Student: What is the target, and where is its site?

Tutor: It is a transcriptional regulator of the ArsR family from Pseudomonadota, possibly just one domain of it. The site is mostly helical, with adjoining loops and strands.

Student: Here is the target sequence: MTPATHGPTPSEMDGLFAALGDSTRRGVFFALMEKEQSIGELAQPLGITLSGLGQHIRVLEAARLVRTRKVGRERRCAIDPDGLERLETFARLQRTLWRSRFDALRRVVEE

And here is the starting antibody Fv: VH: EVQLQQSGAELVRPGALVKLSCKASGFDLTDYAIHWVKQRPEQGLEWIGWIYPVKGSTIYDPRFRGKASITADTSSNTAYLQLSSLTSEDAAVYYCATDIGFDDDDKDYWGQGTTLTVSA VL: DIQMTQSPSSLFASLGGKVTITCKASQDISNFLAWFQHKPGKGPRLLIHYASTLQPGIPSRFSGSGSGRDYSFSISNLEPEDIATYYCLQEYKLVTFGGGTKLEIK

A model of the two together, with the target as the first chain:
């Protein structure tokens, strides 16, 4: 398997950060990290309406951080692993670049 | 035919308690959240709270905590609004309404309103 | 508490004309803004949700726009059946209605 050797595009990162830049959407994301659940099960603990939660879920789904599916009368929500993988890849690539600057500086000092 | 049918007008005394009903016809109440909305003349609309009947979960506007109690009976397909310790400020038209859901073809449904009069 | 400031409180306009109503939220509500029409003797009716999404069956002469804290609602090509009171509503955190705008047409 060739994991992404390049990070998400700037546009993809804008979407991920915009989606997680809201405290309610982070609350939804963390609740789904614990278990898959229906939109109705999420709404009450978060103190928001079904319509309001639905809008938050659409933002998270567009960023591919969550997935939804309809099961009978319920809309069930779960984490989308692709979103987590893209965040990890971004952080890993930035850390690699940051470390390479230290390695270049170390070589100059030791020479 | 899809509709929300509300109970008839109520005339009550100050300090009393009243329970208003909102019956769903043509759809299952468990498919929706139900809102209650208050309208006083000249004051516009005020949101009271919301119930998700599948779980019985409720959320209230802080101004209505202690005043309003929202319940649902899924077996009779009916939501209820109970108002306690009535005063003249509670005299209003009360509406129930569905919350539009996640799906694009969901439509909001509103009851016809229930007029509550509070008289000494 | 999120407060909604809706203006104007009343409007007078001509048939065939265009009107614009605004709502300002006390904080960023991320387009979690709806517009309702309320006619005497009927329950309200949802026209627009998520700031700009027109509900099924609502004529395209109704439109919404805005973001952040500032939102607008317009009706073009005004018709007699548009006489109503219009409300904005935020649902980002709980639910708050704006004060309403009473539209009259001659």
């Amino acid at each position: 398997m060739t994991p992404a050797t390049h990070g998400p595009t700037p546009s993809e990162m804008d979407g991920l950060f915009a989606a997680l830049g809201d405290s309610t959407r982070r609350g939804v994301f963390f609740a789904l990290m614990e278990k898959e659940q229906s939109i109705g099960e999420l709404a009450q603990p978060l103190g928001i309406t079904l319509s309001g939660l639905g809008q938050h879920i659409r933002v998270l789904e567009a960023a591919r951080l969550v997935r939804t599916r309809k099961v009978g009368r319920e809309r069930r929500c779960a984490i989308d692993p692709d979103g987590l993988e893209r965040l990890e890849t971004f952080a890993r690539l930035q850390r690699t670049l940051w470390r390479s600057r230290f390695d270049a500086l170390r070589r100059v000092v030791e020479e | 035919e899809v509709q929300l049918q509300q109970s008839g007008a109520e005339l009550v005394r100050p300090g009393a308690l009243v329970k208003l009903s909102c019956k769903a016809s043509g759809f299952d109440l468990t498919d929706y959240a139900i809102h209650w909305v208050k309208q006083r003349p000249e004051q516009g609309l005020e949101w009271i709270g919301w119930i998700y009947p599948v779980k019985g979960s409720t959320i209230y506007d802080p101004r209505f905590r202690g005043k309003a109690s929202i319940t649902a009976d899924t077996s009779s397909n009916t939501a209820y609004l109970q108002l306690s310790s009535l005063t003249s400020e509670d005299a209003a038209v009360y509406y129930c309404a569905t919350d539009i859901g996640f799906d694009d073809d969901d439509k909001d449904y509103w009851g016809q309103g229930t007029t509550l009069t509070v008289s000494a | 508490d999120i407060q909604m400031t809706q203006s104007p409180s009343s409007l007078f306009a001509s048939l065939g004309g265009k009107v614009t109503i605004t709502c300002k939220a006390s904080q960023d509500i991320s387009n979690f803004l709806a517009w309702f029409q309320h006619k005497p003797g009927k329950g309200p009716r949802l026209l627009i949700h998520y700031a700009s999404t027109l509900q099924p069956g609502i004529p395209s002469r109704f439109s919404g726009s805005g973001s952040g804290r500032d939102y607008s609602f317009s009706i073009s090509n005004l018709e007699p059946e548009d006489i109503a009171t219009y409300y904005c509503l935020q649902e980002y955190k709980l639910v708050t209605f704006g004060g309403g705008t009473k539209l009259e047409i001659k």

How should I read the results?

Tutor: All structures and binding outcomes are computed, and none has experimental support. H: and L: mark the antibody's heavy and light chains, target residues have no prefix, and numbering is sequential along each chain. Each trial is compared with the parent sequence, the best design so far. The starting antibody has no reliably predicted placement on the target.

Student: What does H:A33→V do in CDR-H1?

Tutor: With the pose unsettled, the alanine has no known partner. The mutant is less likely to bind, by the model. It also lacks a dependable pose, so contacts cannot say why.

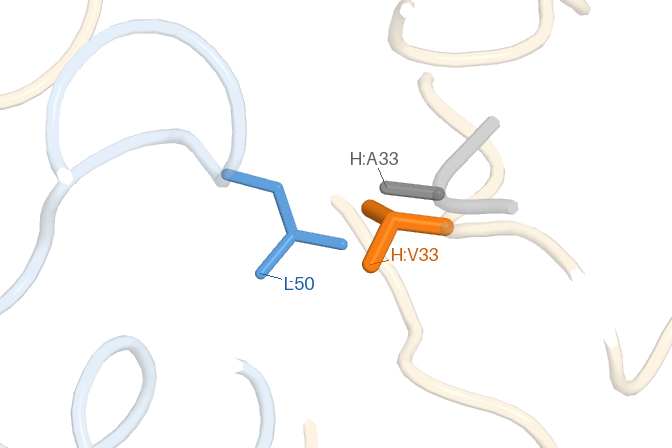
H:A33→V is shown near target L50, with the old side chain gray, the new one orange and the target blue. Dashes in these pictures mark polar contacts in a single prediction; some don't hold up in repeat predictions, and the text doesn't count them.

Student: And H:H35→F/L:S30→M, in CDR-H1 and CDR-L1?

Tutor: Neither original residue has assignable contacts. The pair is predicted to weaken binding. Both replacements are more hydrophobic, but the pose stays uncertain and their effects cannot be separated.

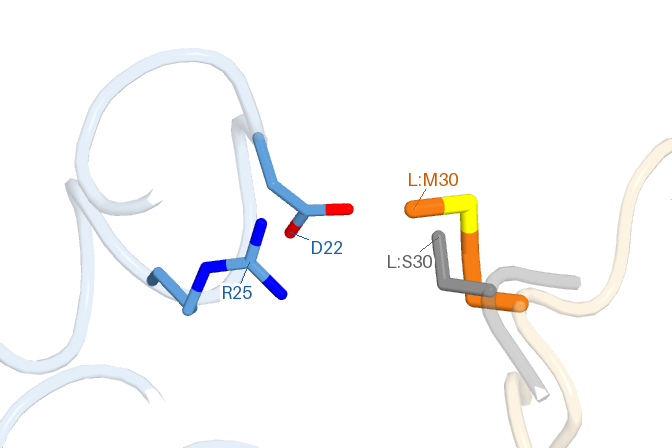
L:S30→M is shown with target D22 and R25.

Student: What about H:D31→G/L:E91→T, in CDR-H1 and CDR-L3?

Tutor: This removes two carboxylates whose partners are unknown. By the model, the result is less likely to bind, and no trustworthy pose emerges to explain it.

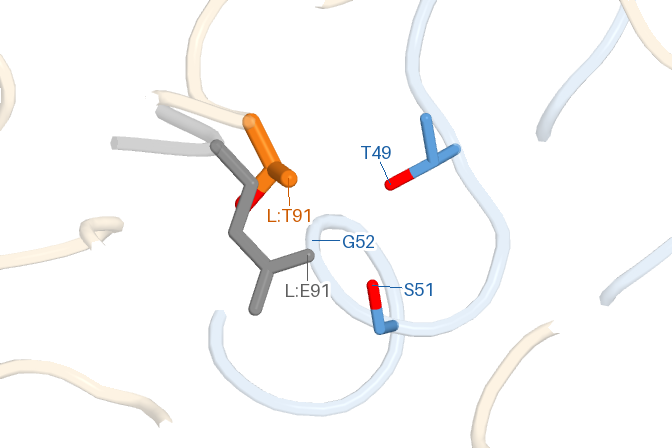
L:E91→T is shown with target T49, S51 and G52.

Student: Does H:D99→I in CDR-H3 change things?

Tutor: This aspartate cannot be placed against the target either. Isoleucine is predicted to weaken binding, again without a usable pose. The parent sequence is still the starting one.

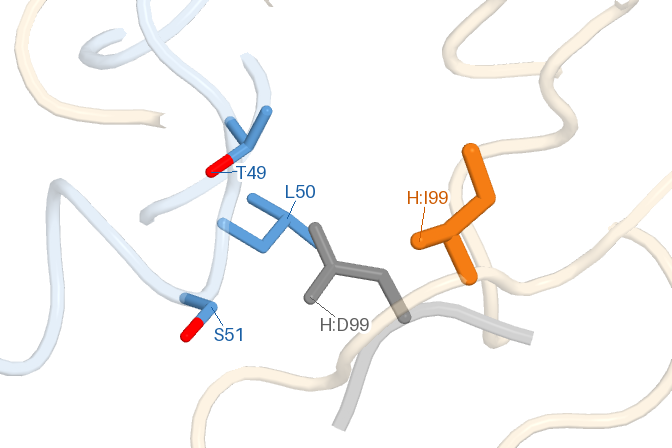
H:D99→I is shown with target T49, L50 and S51.

Student: How does H:F102→Y fare in the same loop?

Tutor: The phenylalanine has no established contacts. With tyrosine, the antibody is more likely to bind, by the model, and the mutation is kept. A defined pose appears: the ring lies against I39, G54, I57, R58 and R75, its backbone hydrogen-bonds to R58, and the side chain hydrogen-bonds to E61. Tyrosine probably suits a hydrophobic patch with a polar rim.

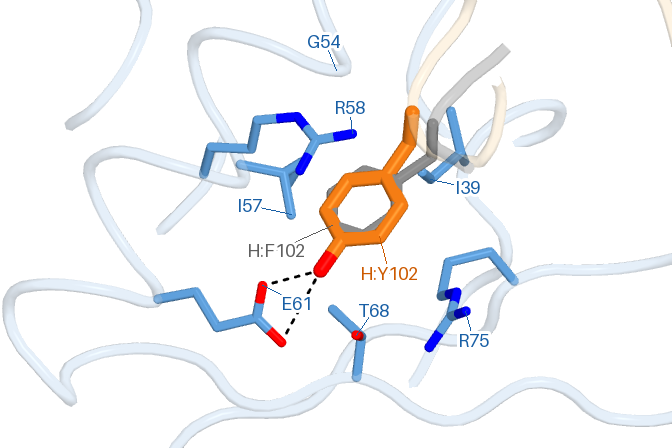
H:F102→Y is shown with target I39, G54, I57, R58, E61, T68 and R75.

Student: What happens with H:S57→R in CDR-H2?

Tutor: The serine touches Q44 and hydrogen-bonds to it. Arginine is predicted to strengthen binding and joins the parent sequence. It rests on Q44 and bonds to that residue's backbone, although H:D99 loses its packing against S51. A long, positive side chain may suit the exposed carbonyls near this helix's end.

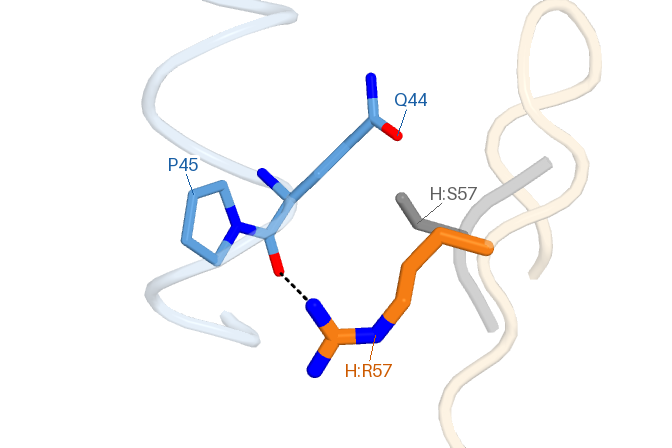
H:S57→R is shown with target Q44 and P45, with the earlier binder overlaid on the mutant's pose.

Student: Suppose we now make H:Y102→F?

Tutor: The tyrosine has the ring contacts and the bonds to R58 and E61 just described. The reversion is predicted to weaken binding. Phenylalanine keeps the packing and backbone bond but loses the E61 bond, while H:W50 comes away from I48 and H:Y52 from A43. The side chains differ only by a hydroxyl, which suggests that group helps seat the antibody.

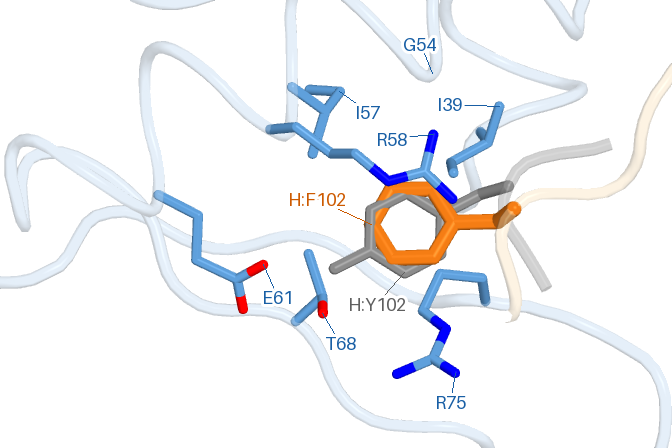
H:Y102→F is shown with target I39, G54, I57, R58, E61, T68 and R75.

Student: What does H:D99→W/H:Y102→W give?

Tutor: H:D99 sits against T49 and L50 and hydrogen-bonds to the backbone of L50 and S51, while H:Y102 occupies its patch beside E61. The double mutant is far less likely to bind, by the model, and no reliable pose remains. The bulky indoles may crowd the site and cannot accept those hydrogen bonds as aspartate does, but neither mutation can be blamed individually.

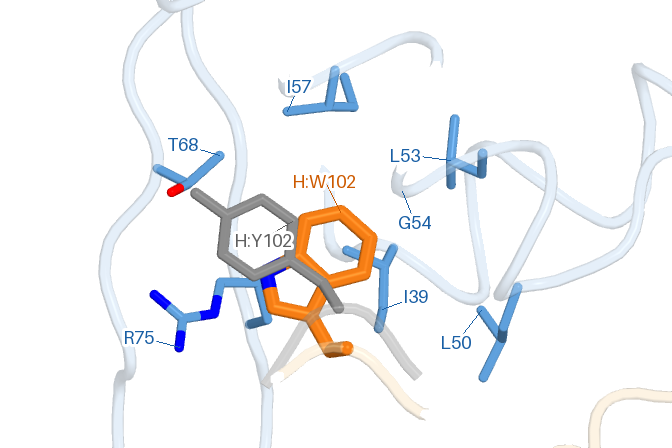
H:Y102→W is shown with target I39, L50, L53, G54, I57, T68 and R75.

Student: And H:R57→S/L:L94→S?

Tutor: The arginine bonds to the Q44 backbone, and the CDR-L3 leucine only grazes G47. Together the serines are predicted to weaken binding. H:S57 touches Q44 without a hydrogen bond, L:S94 has no lasting contact, and H:Y52 leaves A43. This fits the earlier preference for arginine, though the light-chain mutation may contribute.

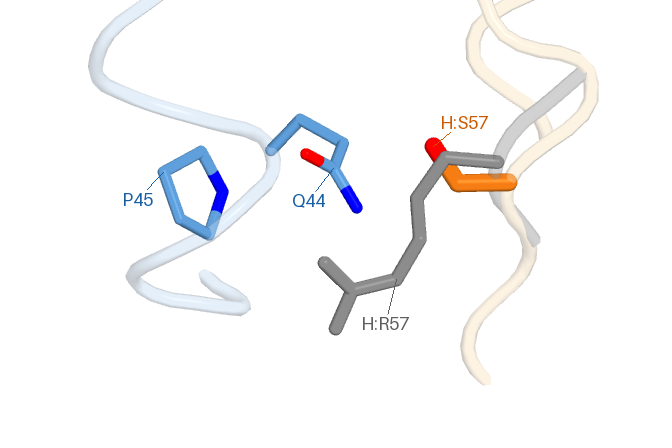
H:R57→S is shown with target Q44 and P45.

Student: What about H:W50→F in CDR-H2?

Tutor: The tryptophan lies against I48 and T49. By the model, phenylalanine makes the antibody more likely to bind, so it is carried forward. It touches the same residues, while H:Y52 gains a bond to the L50 backbone and H:D99 regains its packing on S51, though H:A33 loses touch with L50. The smaller ring perhaps lets its neighbours settle closer.

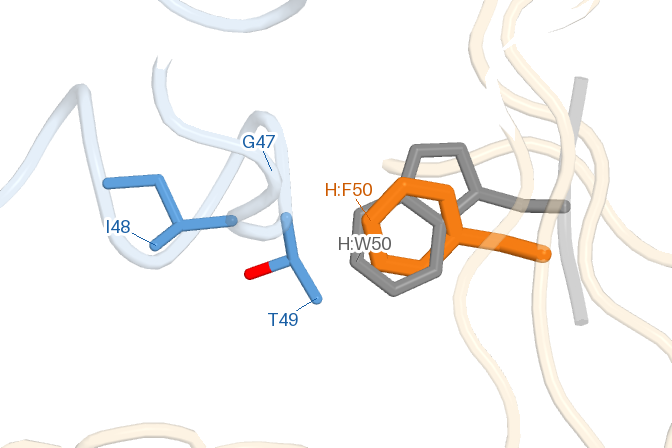
H:W50→F is shown with target G47, I48 and T49.

Student: How does H:I100→H do in CDR-H3?

Tutor: The isoleucine makes a backbone-to-backbone hydrogen bond with S51. Predicted binding is essentially unchanged, so the parent sequence stands. Histidine lacks that bond and just brushes L50. H:A33 recovers its L50 contact and H:D105 forms a salt bridge with K70, but L:E91 loses a bond to T49. The gains and losses seem to cancel.

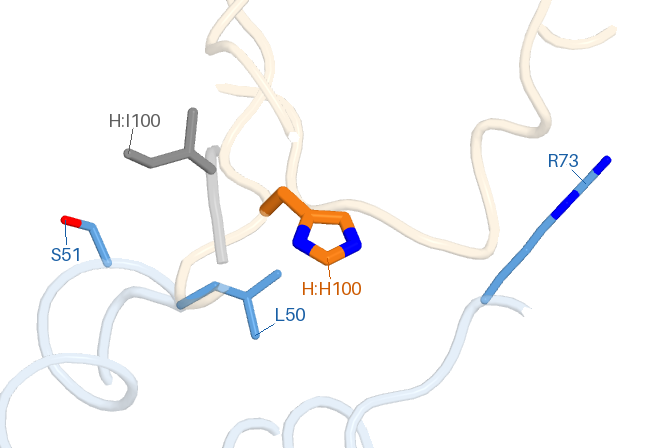
H:I100→H is shown with target L50, S51 and R73.

Student: And the combination H:I100→H/L:Y50→S?

Tutor: The isoleucine has its S51 backbone bond, and the CDR-L2 tyrosine leans on Q55. This pair is predicted to strengthen binding, and both mutations are kept. The histidine packs against S51, and L:S50 and L:E91 both hydrogen-bond to Q55. The H:A33 contact and H:D105 salt bridge appear again. Lost are the links from H:Y52 to the L50 backbone, H:D104 to R58 and L:E91 to T49.

Since histidine alone makes little difference, the serine appears to tip the balance, perhaps by opening room for polar contacts around Q55. Whether it would help without the histidine is untested.

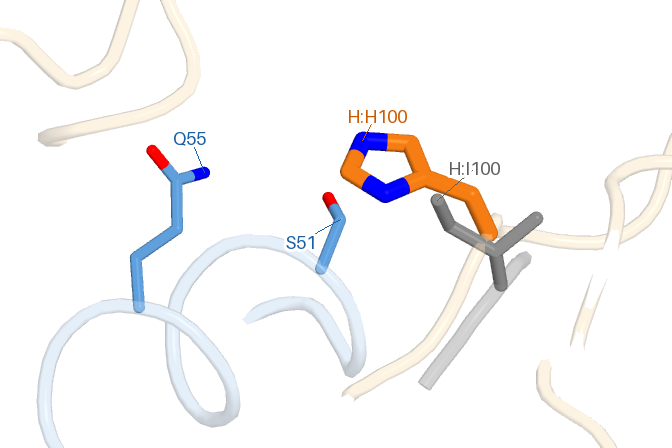
H:I100→H is shown with target S51 and Q55.

Student: What does L:F32→W do in CDR-L1?

Tutor: The phenylalanine lies against G52, Q55 and H56. Tryptophan is predicted to weaken binding greatly, and the pose becomes unreliable. Glycine lets a ring approach the helix closely, so there may be no space for a larger one.

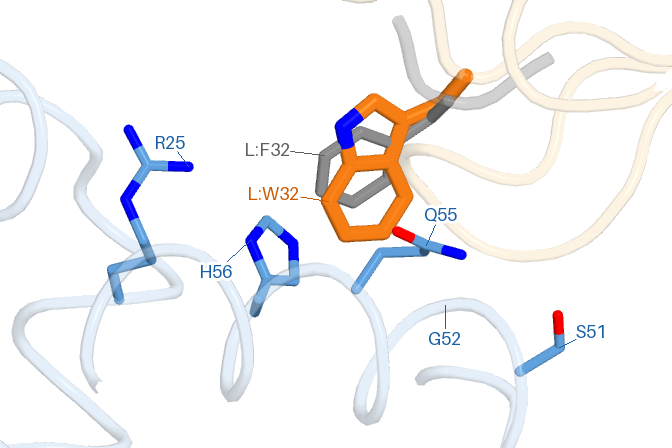
L:F32→W is shown with target R25, S51, G52, Q55 and H56.

Student: What about L:Y92→S in CDR-L3?

Tutor: The tyrosine touches D22 and H56 and hydrogen-bonds to D22. The serine version is less likely to bind, by the model. The new residue makes no persistent target contact, and the salt bridge from H:D105 to K70 disappears, although H:D99 gains a bond to S51. Serine has a hydroxyl too, but probably lacks the reach.

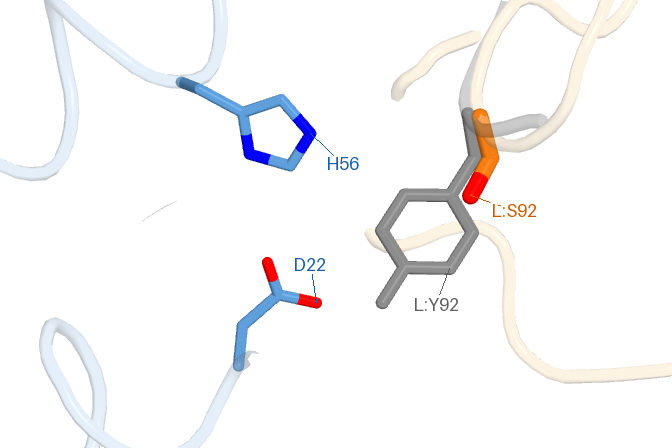
L:Y92→S is shown with target D22 and H56.

Student: And H:D106→N in CDR-H3?

Tutor: The aspartate has only a glancing contact with K70. The mutation is predicted to weaken binding. Asparagine skims K70 in the same way, so contacts do not explain the result, though losing a negative charge near lysine could matter.

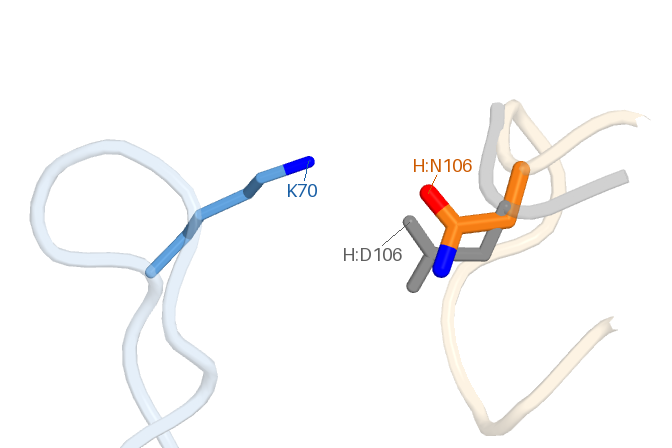
H:D106→N is shown with target K70.

Student: Which design is best overall?

Tutor: The one carrying H:W50→F/H:S57→R/H:I100→H/H:F102→Y/L:Y50→S. By the model, it is far more likely to bind than the start, though its interface is predicted with only moderate confidence.

Its sequence is: VH: EVQLQQSGAELVRPGALVKLSCKASGFDLTDYAIHWVKQRPEQGLEWIGFIYPVKGRTIYDPRFRGKASITADTSSNTAYLQLSSLTSEDAAVYYCATDHGYDDDDKDYWGQGTTLTVSA VL: DIQMTQSPSSLFASLGGKVTITCKASQDISNFLAWFQHKPGKGPRLLIHSASTLQPGIPSRFSGSGSGRDYSFSISNLEPEDIATYYCLQEYKLVTFGGGTKLEIK

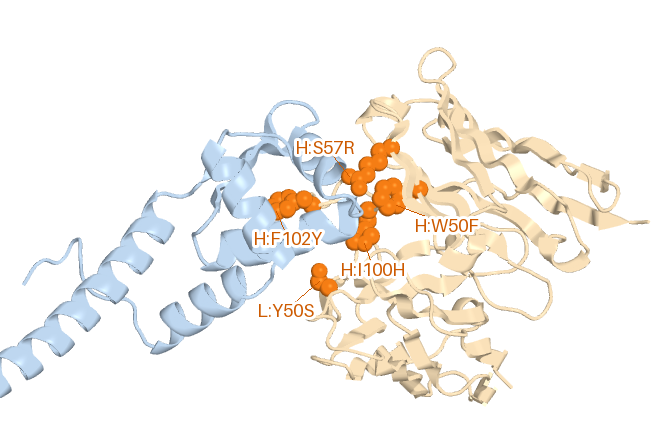
The whole final complex is shown with the target pale blue, the binder pale orange and side chains that differ from the start as orange spheres.

Student: So what does this target want from a binder?

Tutor: The predictions favor aromatic rings of the right size, supported by polar contacts. H:Y102 covers the patch around I39 and I57 and, in the final model, hydrogen-bonds to E61 and T68. Phenylalanine suits H:50 against I48 and T49, and L:32 against G52, Q55 and H56. L:Y92 supplies the reach to D22.

Around these, the predictions favor arginine at H:57 for the backbone of Q44 and P45, and a small polar residue at L:50 for Q55, alongside H:H100. Acidic side chains fill out the modelled interface: H:D99 bonds to the L50 and S51 backbone, L:E91 to S51 and Q55, and H:D31, H:D103 and H:D105 meet the basic patch of K70, R73 and R75, though these last three are not tested individually.

The predictions argue against tryptophan at H:50, at L:32, or at H:99 and H:102 together. They also disfavor removing the H:Y102 hydroxyl, shortening L:Y92 to serine and neutralizing H:D106.